Designing a minibinder against the ribonuclease VapC

The target, ribonuclease VapC: MTLVAIADTNGLYRLLDPNLTGHQEHRKALAATSHLVISPLVLAELDYLIATRAGARKALAAARFIERNVATRRFEVPPVSAHLSAAIAVAEGYADADGGKGIGLTGAMNVALAAAYRTDALLTTDHHFRMVRPLTGHPAFRLLPDDL

The starting binder, 93 residues long: SNYSVSDFFDTAEEILGYLDEGTDESFRLAIEAFDELIEILEELFADADSEKGIALTNELQYWVDMAKEDGYENNPAVVSDLKEILKDTRALL

Folding the sequences together gives this model.
């Protein structure tokens, strides 16, 4: 199986906290993917989120989990500088969404990475992606685990 | 290879006994035995070129690390994840 997915911060967080609603569904969604792409922006957000809620040592445990999966090519944390212009264009196109809050640069980078990796699959619970068009020919994003 | 599938089953049975006991002390013993299980699985799945097995072993390591950071407190949600990963690992062997 060759499903590539782009990870969002909330999707990874639900995978890594066993007490959150949807945790087991996120484990199943990860198992259905062959390769998970994690932007450095998502990694930074995840680290901050876990450190704030559970402490730095647990955030490091999550970082080590990601590192082990990068070493085995299950995950990838790619350089993103080449995608910055596309991400800014996406963020600009949705700047008026959500009462003028837009979708955020991290979310926009995920859209750009989805195009770069030729996938419509996002690991996320963020319903804003329901209104966001893939940059490729895909008609809509698949939001895993819900659309699995 | 230094390990066999029989080594996995022996260690897994010990671990399940500790997890079922359900005390902080038995949970600590389970987590310590998981360190050995992970060594066994890393070798078995590397020898088998099992991408799914390697991925499950990485998940297992995460929860072992988290249990150690929690001071070996018996956490039912972590126990549930450990048991599910163990079941999935057994199915690959």
């Amino acid at each position: 199986m060759t499903l590539v997915a782009i990870a969002d911060t909330n999707g990874l967080y639900r995978l890594l906290d066993p007490n959150l609603t949807g945790h087991q569904e996120h484990r199943k969604a990860l198992a259905a993917t062959s390769h998970l792409v994690i932007s450095p922006l998502v990694l930074a957000e995840l680290d901050y989120l876990i450190a704030t809620r559970a402490g730095a040592r647990k955030a490091l445990a999550a970082a080590r989990f990601i590192e082990r999966n990068v070493a085995t090519r299950r995950f990838e944390v790619p350089p993103v500088s080449a995608h910055l212009s596309a991400a800014i264009a996406v963020a600009e196109g949705y700047a008026d969404a959500d009462g003028g809050k837009g979708i955020g640069l991290t979310g926009a980078m995920n859209v750009a990475l989805a195009a770069a990796y030729r996938t419509d699959a996002l690991l996320t619970t963020d319903h804003h992606f329901r209104m966001v068009r893939p940059l490729t020919g895909h008609p809509a994003f698949r939001l895993l685990p819900d659309d699995l | 290879s230094n390990y066999s599938v029989s080594d996995f089953f022996d260690t897994a049975e010990e671990i399940l006994g500790y997890l079922d006991e359900g005390t902080d002390e038995s949970f600590r013993l389970a987590i310590e035995a998981f360190d050995e299980l992970i060594e066994i699985l890393e070798e078995l799945f590397a020898d088998a070129d099992s991408e799914k097995g390697i991925a499950l072993t990485n998940e297992l390591q995460y929860w072992v690390d988290m249990a150690k950071e929690d001071g070996y407190e018996n956490n039912p949600a972590v126990v549930s994840d450990l048991k599910e990963i163990l079941k999935d690992t057994r199915a690959l062997l």

The site is mostly helical. It combines nonpolar target residues (Leu16, Pro18, Ala61, Ala62, Phe65) with polar His23, Gln24 and Asn69 and positively charged Arg27, Arg57, Lys58 and Arg68. The binder meets it mainly through helices 3 and 4.

All structures and outcomes here are computed predictions, not laboratory measurements. Each round makes swaps in the baseline, the best binder so far. Residues belong to the binder unless identified as the target's.

1. Q: True or false: Ile54Lys and Glu69Lys would boost predicted affinity. A: False; it falls sharply. On helix 3, Lys54 only grazes target Thr72, where isoleucine rested. Lys69 stays against target Arg57, where like charges may repel.

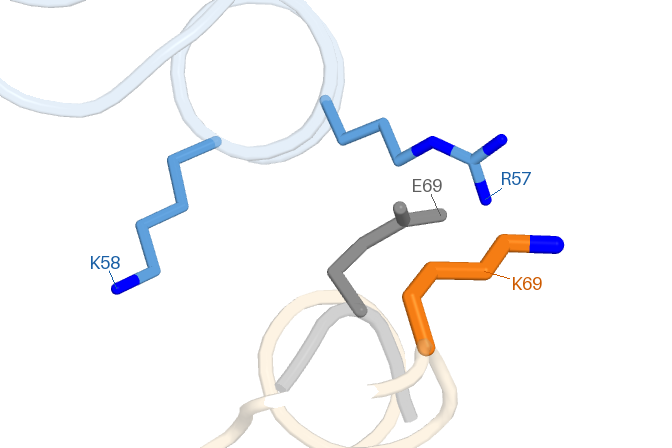
Glu69Lys with target Arg57 and Lys58; the old side chain is gray, the new one orange and the target's residues blue. Throughout, dashed lines are the polar contacts of just the one model drawn; some don't hold up in repeat predictions, and the text doesn't count them.

2. Q: Say we put Met66Arg into the binder. Gain, loss, or no real change in predicted binding? A: No real change. This helix 3 position still touches target Lys58 and adds a hydrogen bond to the backbone of target Leu16, without evident benefit. Met66 stays.

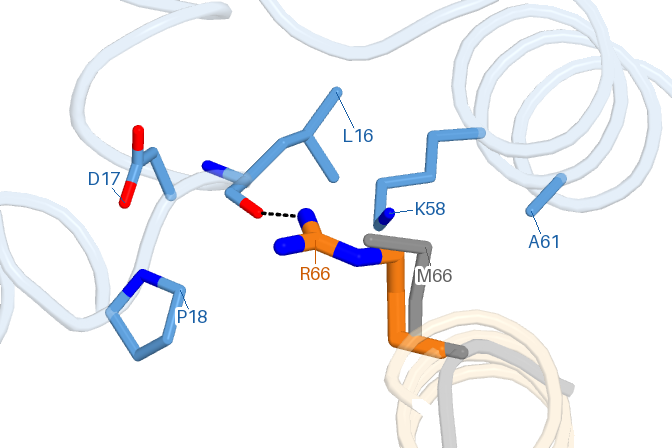
Met66Arg with target Leu16, Pro18 and Lys58.

3. Q: May I ask whether Tyr62Met reduces the binder's predicted hold? A: Yes, it does. Tyrosine, on helix 3, lies against target Leu16, Ala61, Ala62 and Phe65 and hydrogen-bonds to that leucine's backbone. With methionine the binder shifts, and the side chain meets target Leu30, Phe65 and Asn69. The ring probably helps seat the helix.

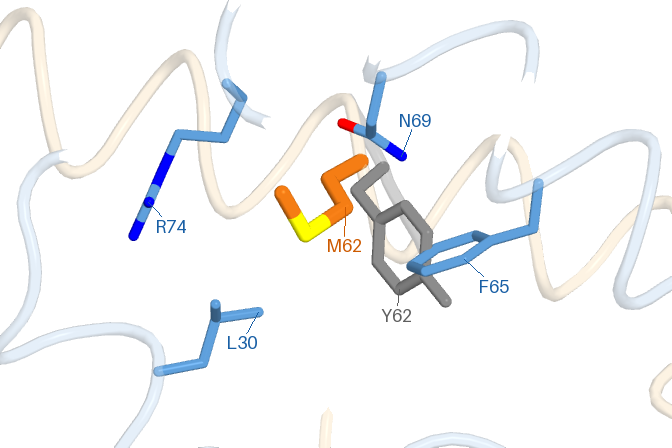
Tyr62Met with target Leu30, Phe65 and Asn69, the old binder overlaid on the new pose.

4. Q: True or false: Asn58Glu, Trp63Leu and Ile85Glu would raise computed affinity. A: False; it drops steeply. Glu58 and Glu85 form salt bridges with target Arg68 and Arg27, respectively. However, Asn58's hydrogen bonds to target Arg68 and Asn69 vanish, and Leu63 gives up most of tryptophan's contact with target Pro18 and His23. The losses may outweigh the new charge pairs.

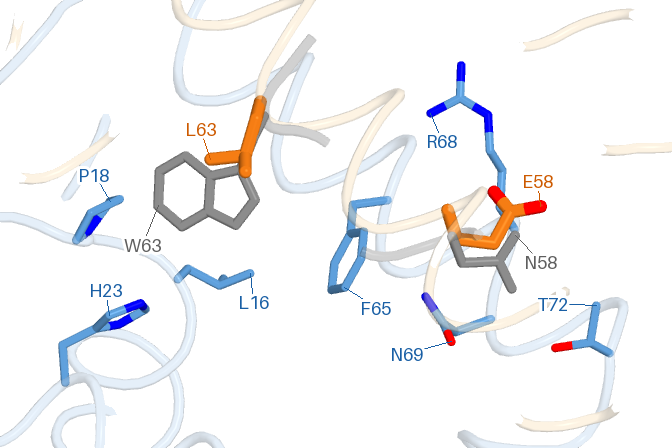
Asn58Glu and Trp63Leu with target Pro18, His23, Arg68 and Asn69.

5. Q: Say we introduce Asn58Thr and Asp81Tyr. Gain, loss, or no real change in modelled binding? A: A large loss, and the binder cannot be placed reliably. Asp81, on helix 4, hydrogen-bonds to target His23 and Gln24 in the baseline. Tyrosine may be too bulky there, though Thr58 could also be responsible.

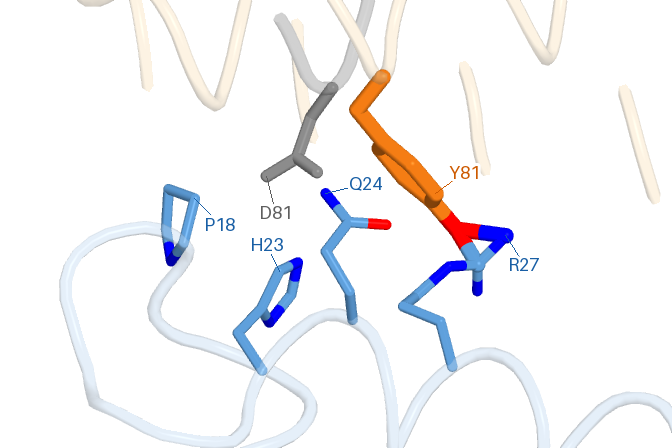
Asp81Tyr with target His23 and Gln24.

6. Q: If you don't mind my asking, do Glu42Lys, Asp81Gln and Thr89Ile weaken the predicted hold? A: Yes, greatly, leaving the new contacts uncertain. Lys42 reverses a helix 2 charge that pairs with target Arg68, a plausible cost. Gln81 alters a hydrogen-bonding position, while Thr89 has no lasting contact to lose.

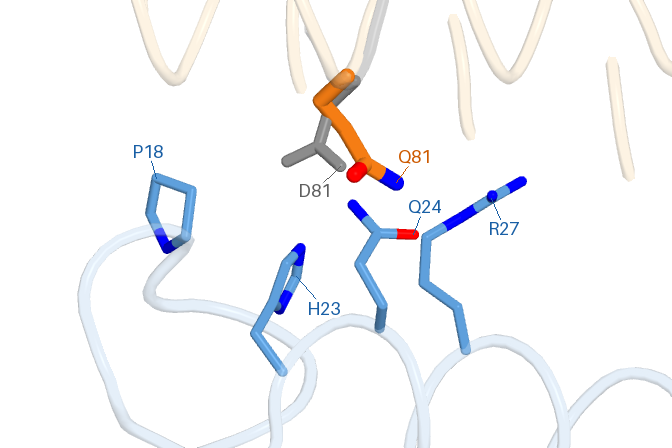
Asp81Gln, overlaid on the earlier pose, with target His23 and Gln24.

7. Q: True or false: Glu42Gly, Leu56Phe and Asp65Asn would improve predicted affinity. A: False; it plunges, and no dependable complex emerges. Leu56 and Asp65 only brush the target in the baseline. Removing acidic groups, including a partner of target Arg68, may hurt at this positive site, and glycine may loosen helix 2.

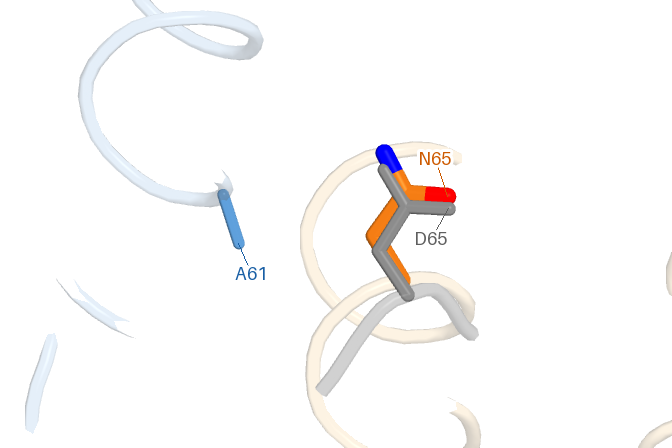
Asp65Asn, overlaid on the earlier pose, with target Ala61.

8. Q: Suppose we make Tyr62Gln, Glu69Arg and Asp81Thr. Gain, loss, or no real change in computed binding? A: A large loss, with the binder's position unresolved. Losing the ring at 62 and setting arginine beside target Arg57 are both plausible causes.

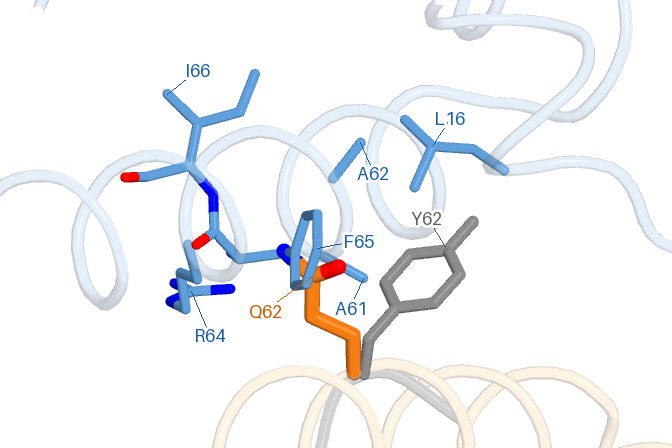
Tyr62Gln, overlaid on the earlier pose, with target Leu16, Ala61, Ala62 and Phe65.

9. Q: May I ask whether Asn58Leu and Asp81Thr loosen the predicted hold? A: No, it becomes firmer, and both enter the baseline. Leu58 loses asparagine's hydrogen bonds but still lies along target Arg68 and Asn69, perhaps suiting their carbon portions. Thr81 keeps the hydrogen bonds to target His23 and Gln24, and Trp63 now reaches target Leu16 and Asp17. Neither swap can be credited alone.

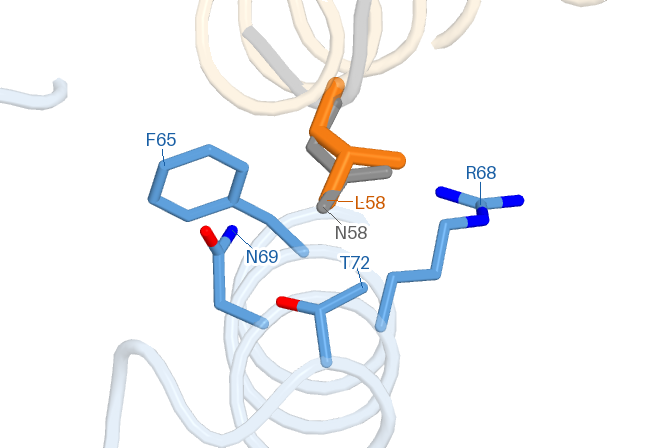
Asn58Leu with target Phe65, Arg68 and Asn69.

10. Q: True or false: Phe34Ala would boost modelled affinity. A: True, it goes up, and Ala34 is kept. Neither side chain at this helix 2 position touches the target consistently, so the contacts do not explain the gain.

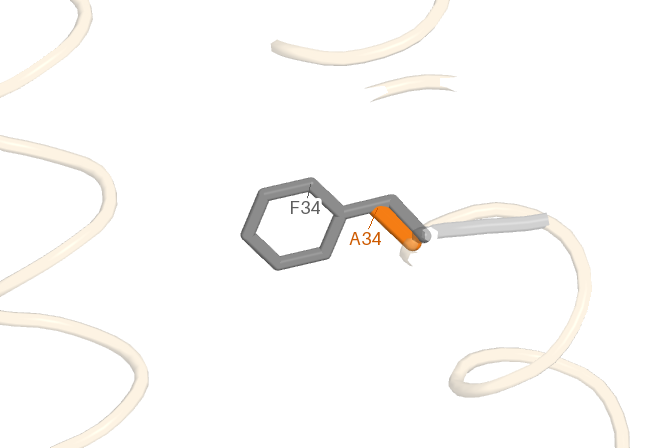
Phe34Ala, with no target residue near enough to draw.

11. Q: Say we build in Asp70Trp. Gain, loss, or no real change in predicted binding? A: Loss. Aspartate, on helix 3, forms a salt bridge with target Lys58, whereas tryptophan merely leans against it. Charge seems more useful here than bulk.

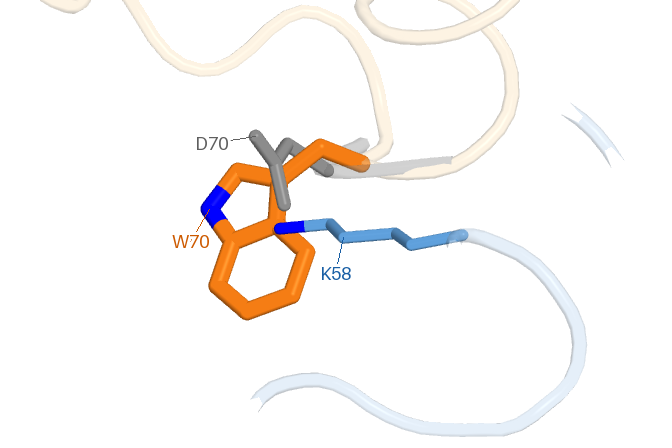
Asp70Trp with target Lys58.

12. Q: Forgive my asking, but does Trp63His reduce the computed hold? A: No, it is about the same. Tryptophan spans target Leu16, Asp17, Pro18 and His23; histidine keeps only the proline. Perhaps in compensation, Asn75 hydrogen-bonds to target Asn19 and Val78 meets target Pro18. The baseline is unchanged.

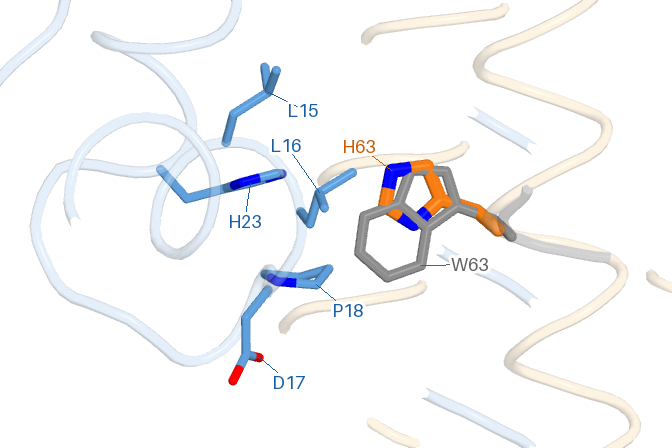
Trp63His with target Leu16, Asp17, Pro18 and His23.

13. Q: True or false: Ala77Lys would raise predicted affinity. A: False; it goes down. Both side chains touch target Pro18 and Asn19 from helix 4, but Trp63 now loses target Asp17 and Glu84 loses target Gln24. The long, charged lysine may disturb the fit.

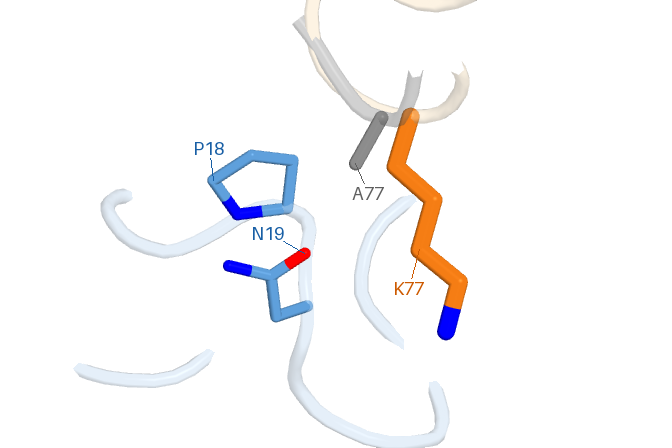
Ala77Lys with target Pro18 and Asn19.

14. Q: Say we combine Trp63His, Asp65Glu and Met66Val. Gain, loss, or no real change in modelled binding? A: Gain, and these helix 3 swaps join the baseline. Glu65 retains a salt bridge with target Arg68, Val66 stays against target Lys58, and round 12's contact changes recur. Since His63 alone is neutral, the gain probably needs at least one of the other swaps.

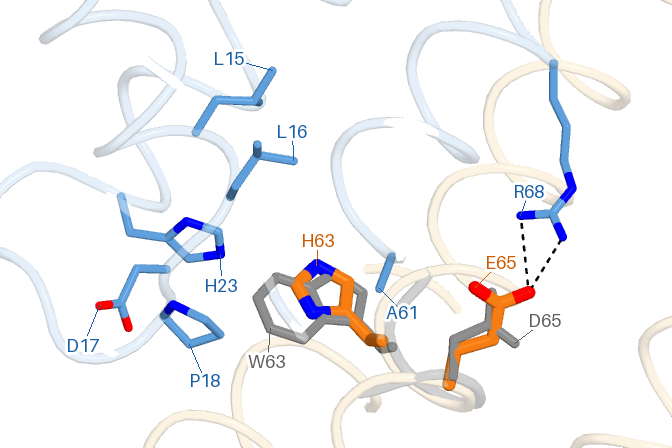
Trp63His and Asp65Glu with target Pro18, His23, Ala61 and Arg68.

15. Q: May I ask whether Ile54Thr weakens the predicted hold? A: No, it is essentially unaffected, and Ile54 stays. Either side chain only skims target Thr72. Tyr62 loses its hydrogen bond to target Leu16 at no evident cost.

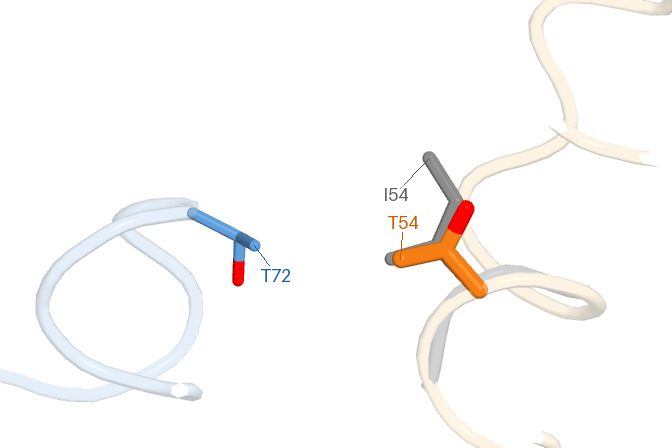
Ile54Thr with target Thr72.

16. Q: True or false: Ala55Ser, Leu56Val and Ser80His would boost computed affinity. A: False; it stays level, and none is kept. Ser55 turns simple contact with target Arg74 into a hydrogen bond, and His80 meets target Gln24 more fully. Val56 gives up a faint touch on target Arg27, and Tyr62 again loses its hydrogen bond. These changes may cancel.

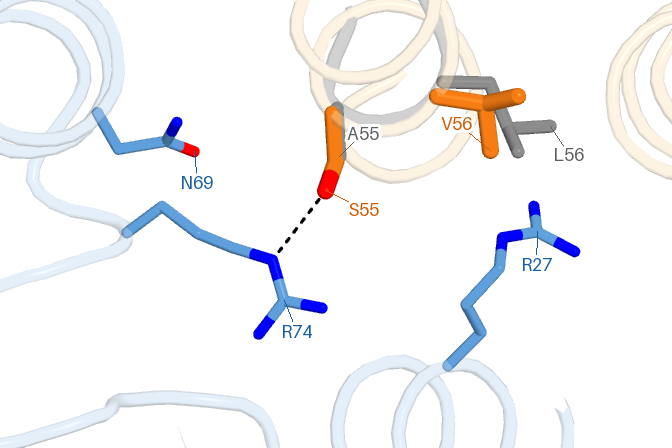
Ala55Ser and Leu56Val with target Arg27, Asn69 and Arg74.

17. Q: Say we try Gln61Phe, Glu65Leu and Ser80Ala. Gain, loss, or no real change in predicted binding? A: Loss. Phe61 touches target Arg68 as glutamine does, and position 80 remains marginal. Leu65 trades the salt bridge with that arginine for contact with target Ala61, a likely cost, though Ala55 also loses target Arg74.

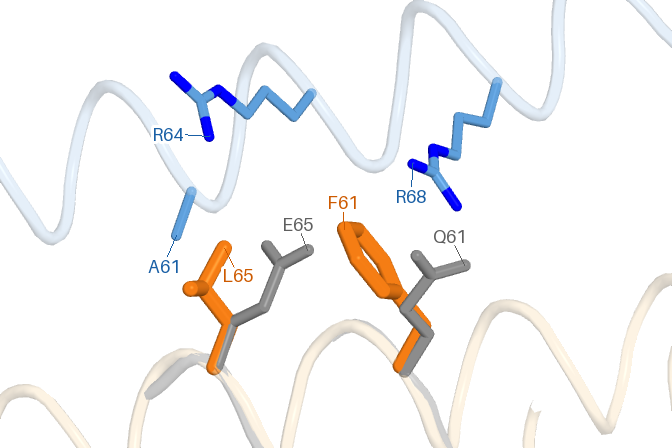
Glu65Leu and Gln61Phe with target Ala61, Arg64 and Arg68.

The best design comes from round 14 and is predicted to bind far better than the start. It carries Phe34Ala, Asn58Leu, Trp63His, Asp65Glu, Met66Val and Asp81Thr.

Its sequence: SNYSVSDFFDTAEEILGYLDEGTDESFRLAIEAADELIEILEELFADADSEKGIALTLELQYHVEVAKEDGYENNPAVVSTLKEILKDTRALL

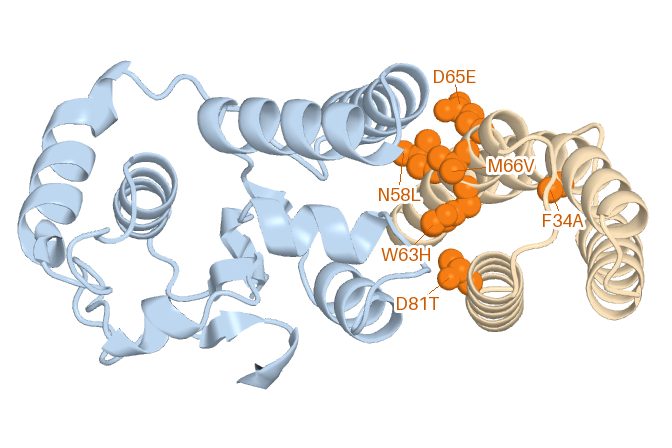
The final complex, with the target pale blue, the binder pale orange and side chains changed from the start as orange spheres.

For this target, the predictions favor a binder with Tyr62 on the nonpolar patch around target Leu16 and Phe65, where its ring appears to matter more than its hydrogen bond. They also favor acidic side chains facing the target's positive ones: Glu59 and Asp88 at target Arg27, Glu65 at target Arg68, Glu69 at target Arg57 and Asp70 at target Lys58.

Nonpolar Leu58 and small, hydrogen-bonding Thr81 are favored as a pair. Near target Pro18, position 63 accepts tryptophan or histidine, and 77 prefers alanine to lysine. Position 66 tolerates varied side chains, and Ala34 helps for reasons the interface does not reveal. The predictions argue against removing the ring at 62, giving up the salt bridges at 65 or 70, or turning the binder's acidic contacts positive.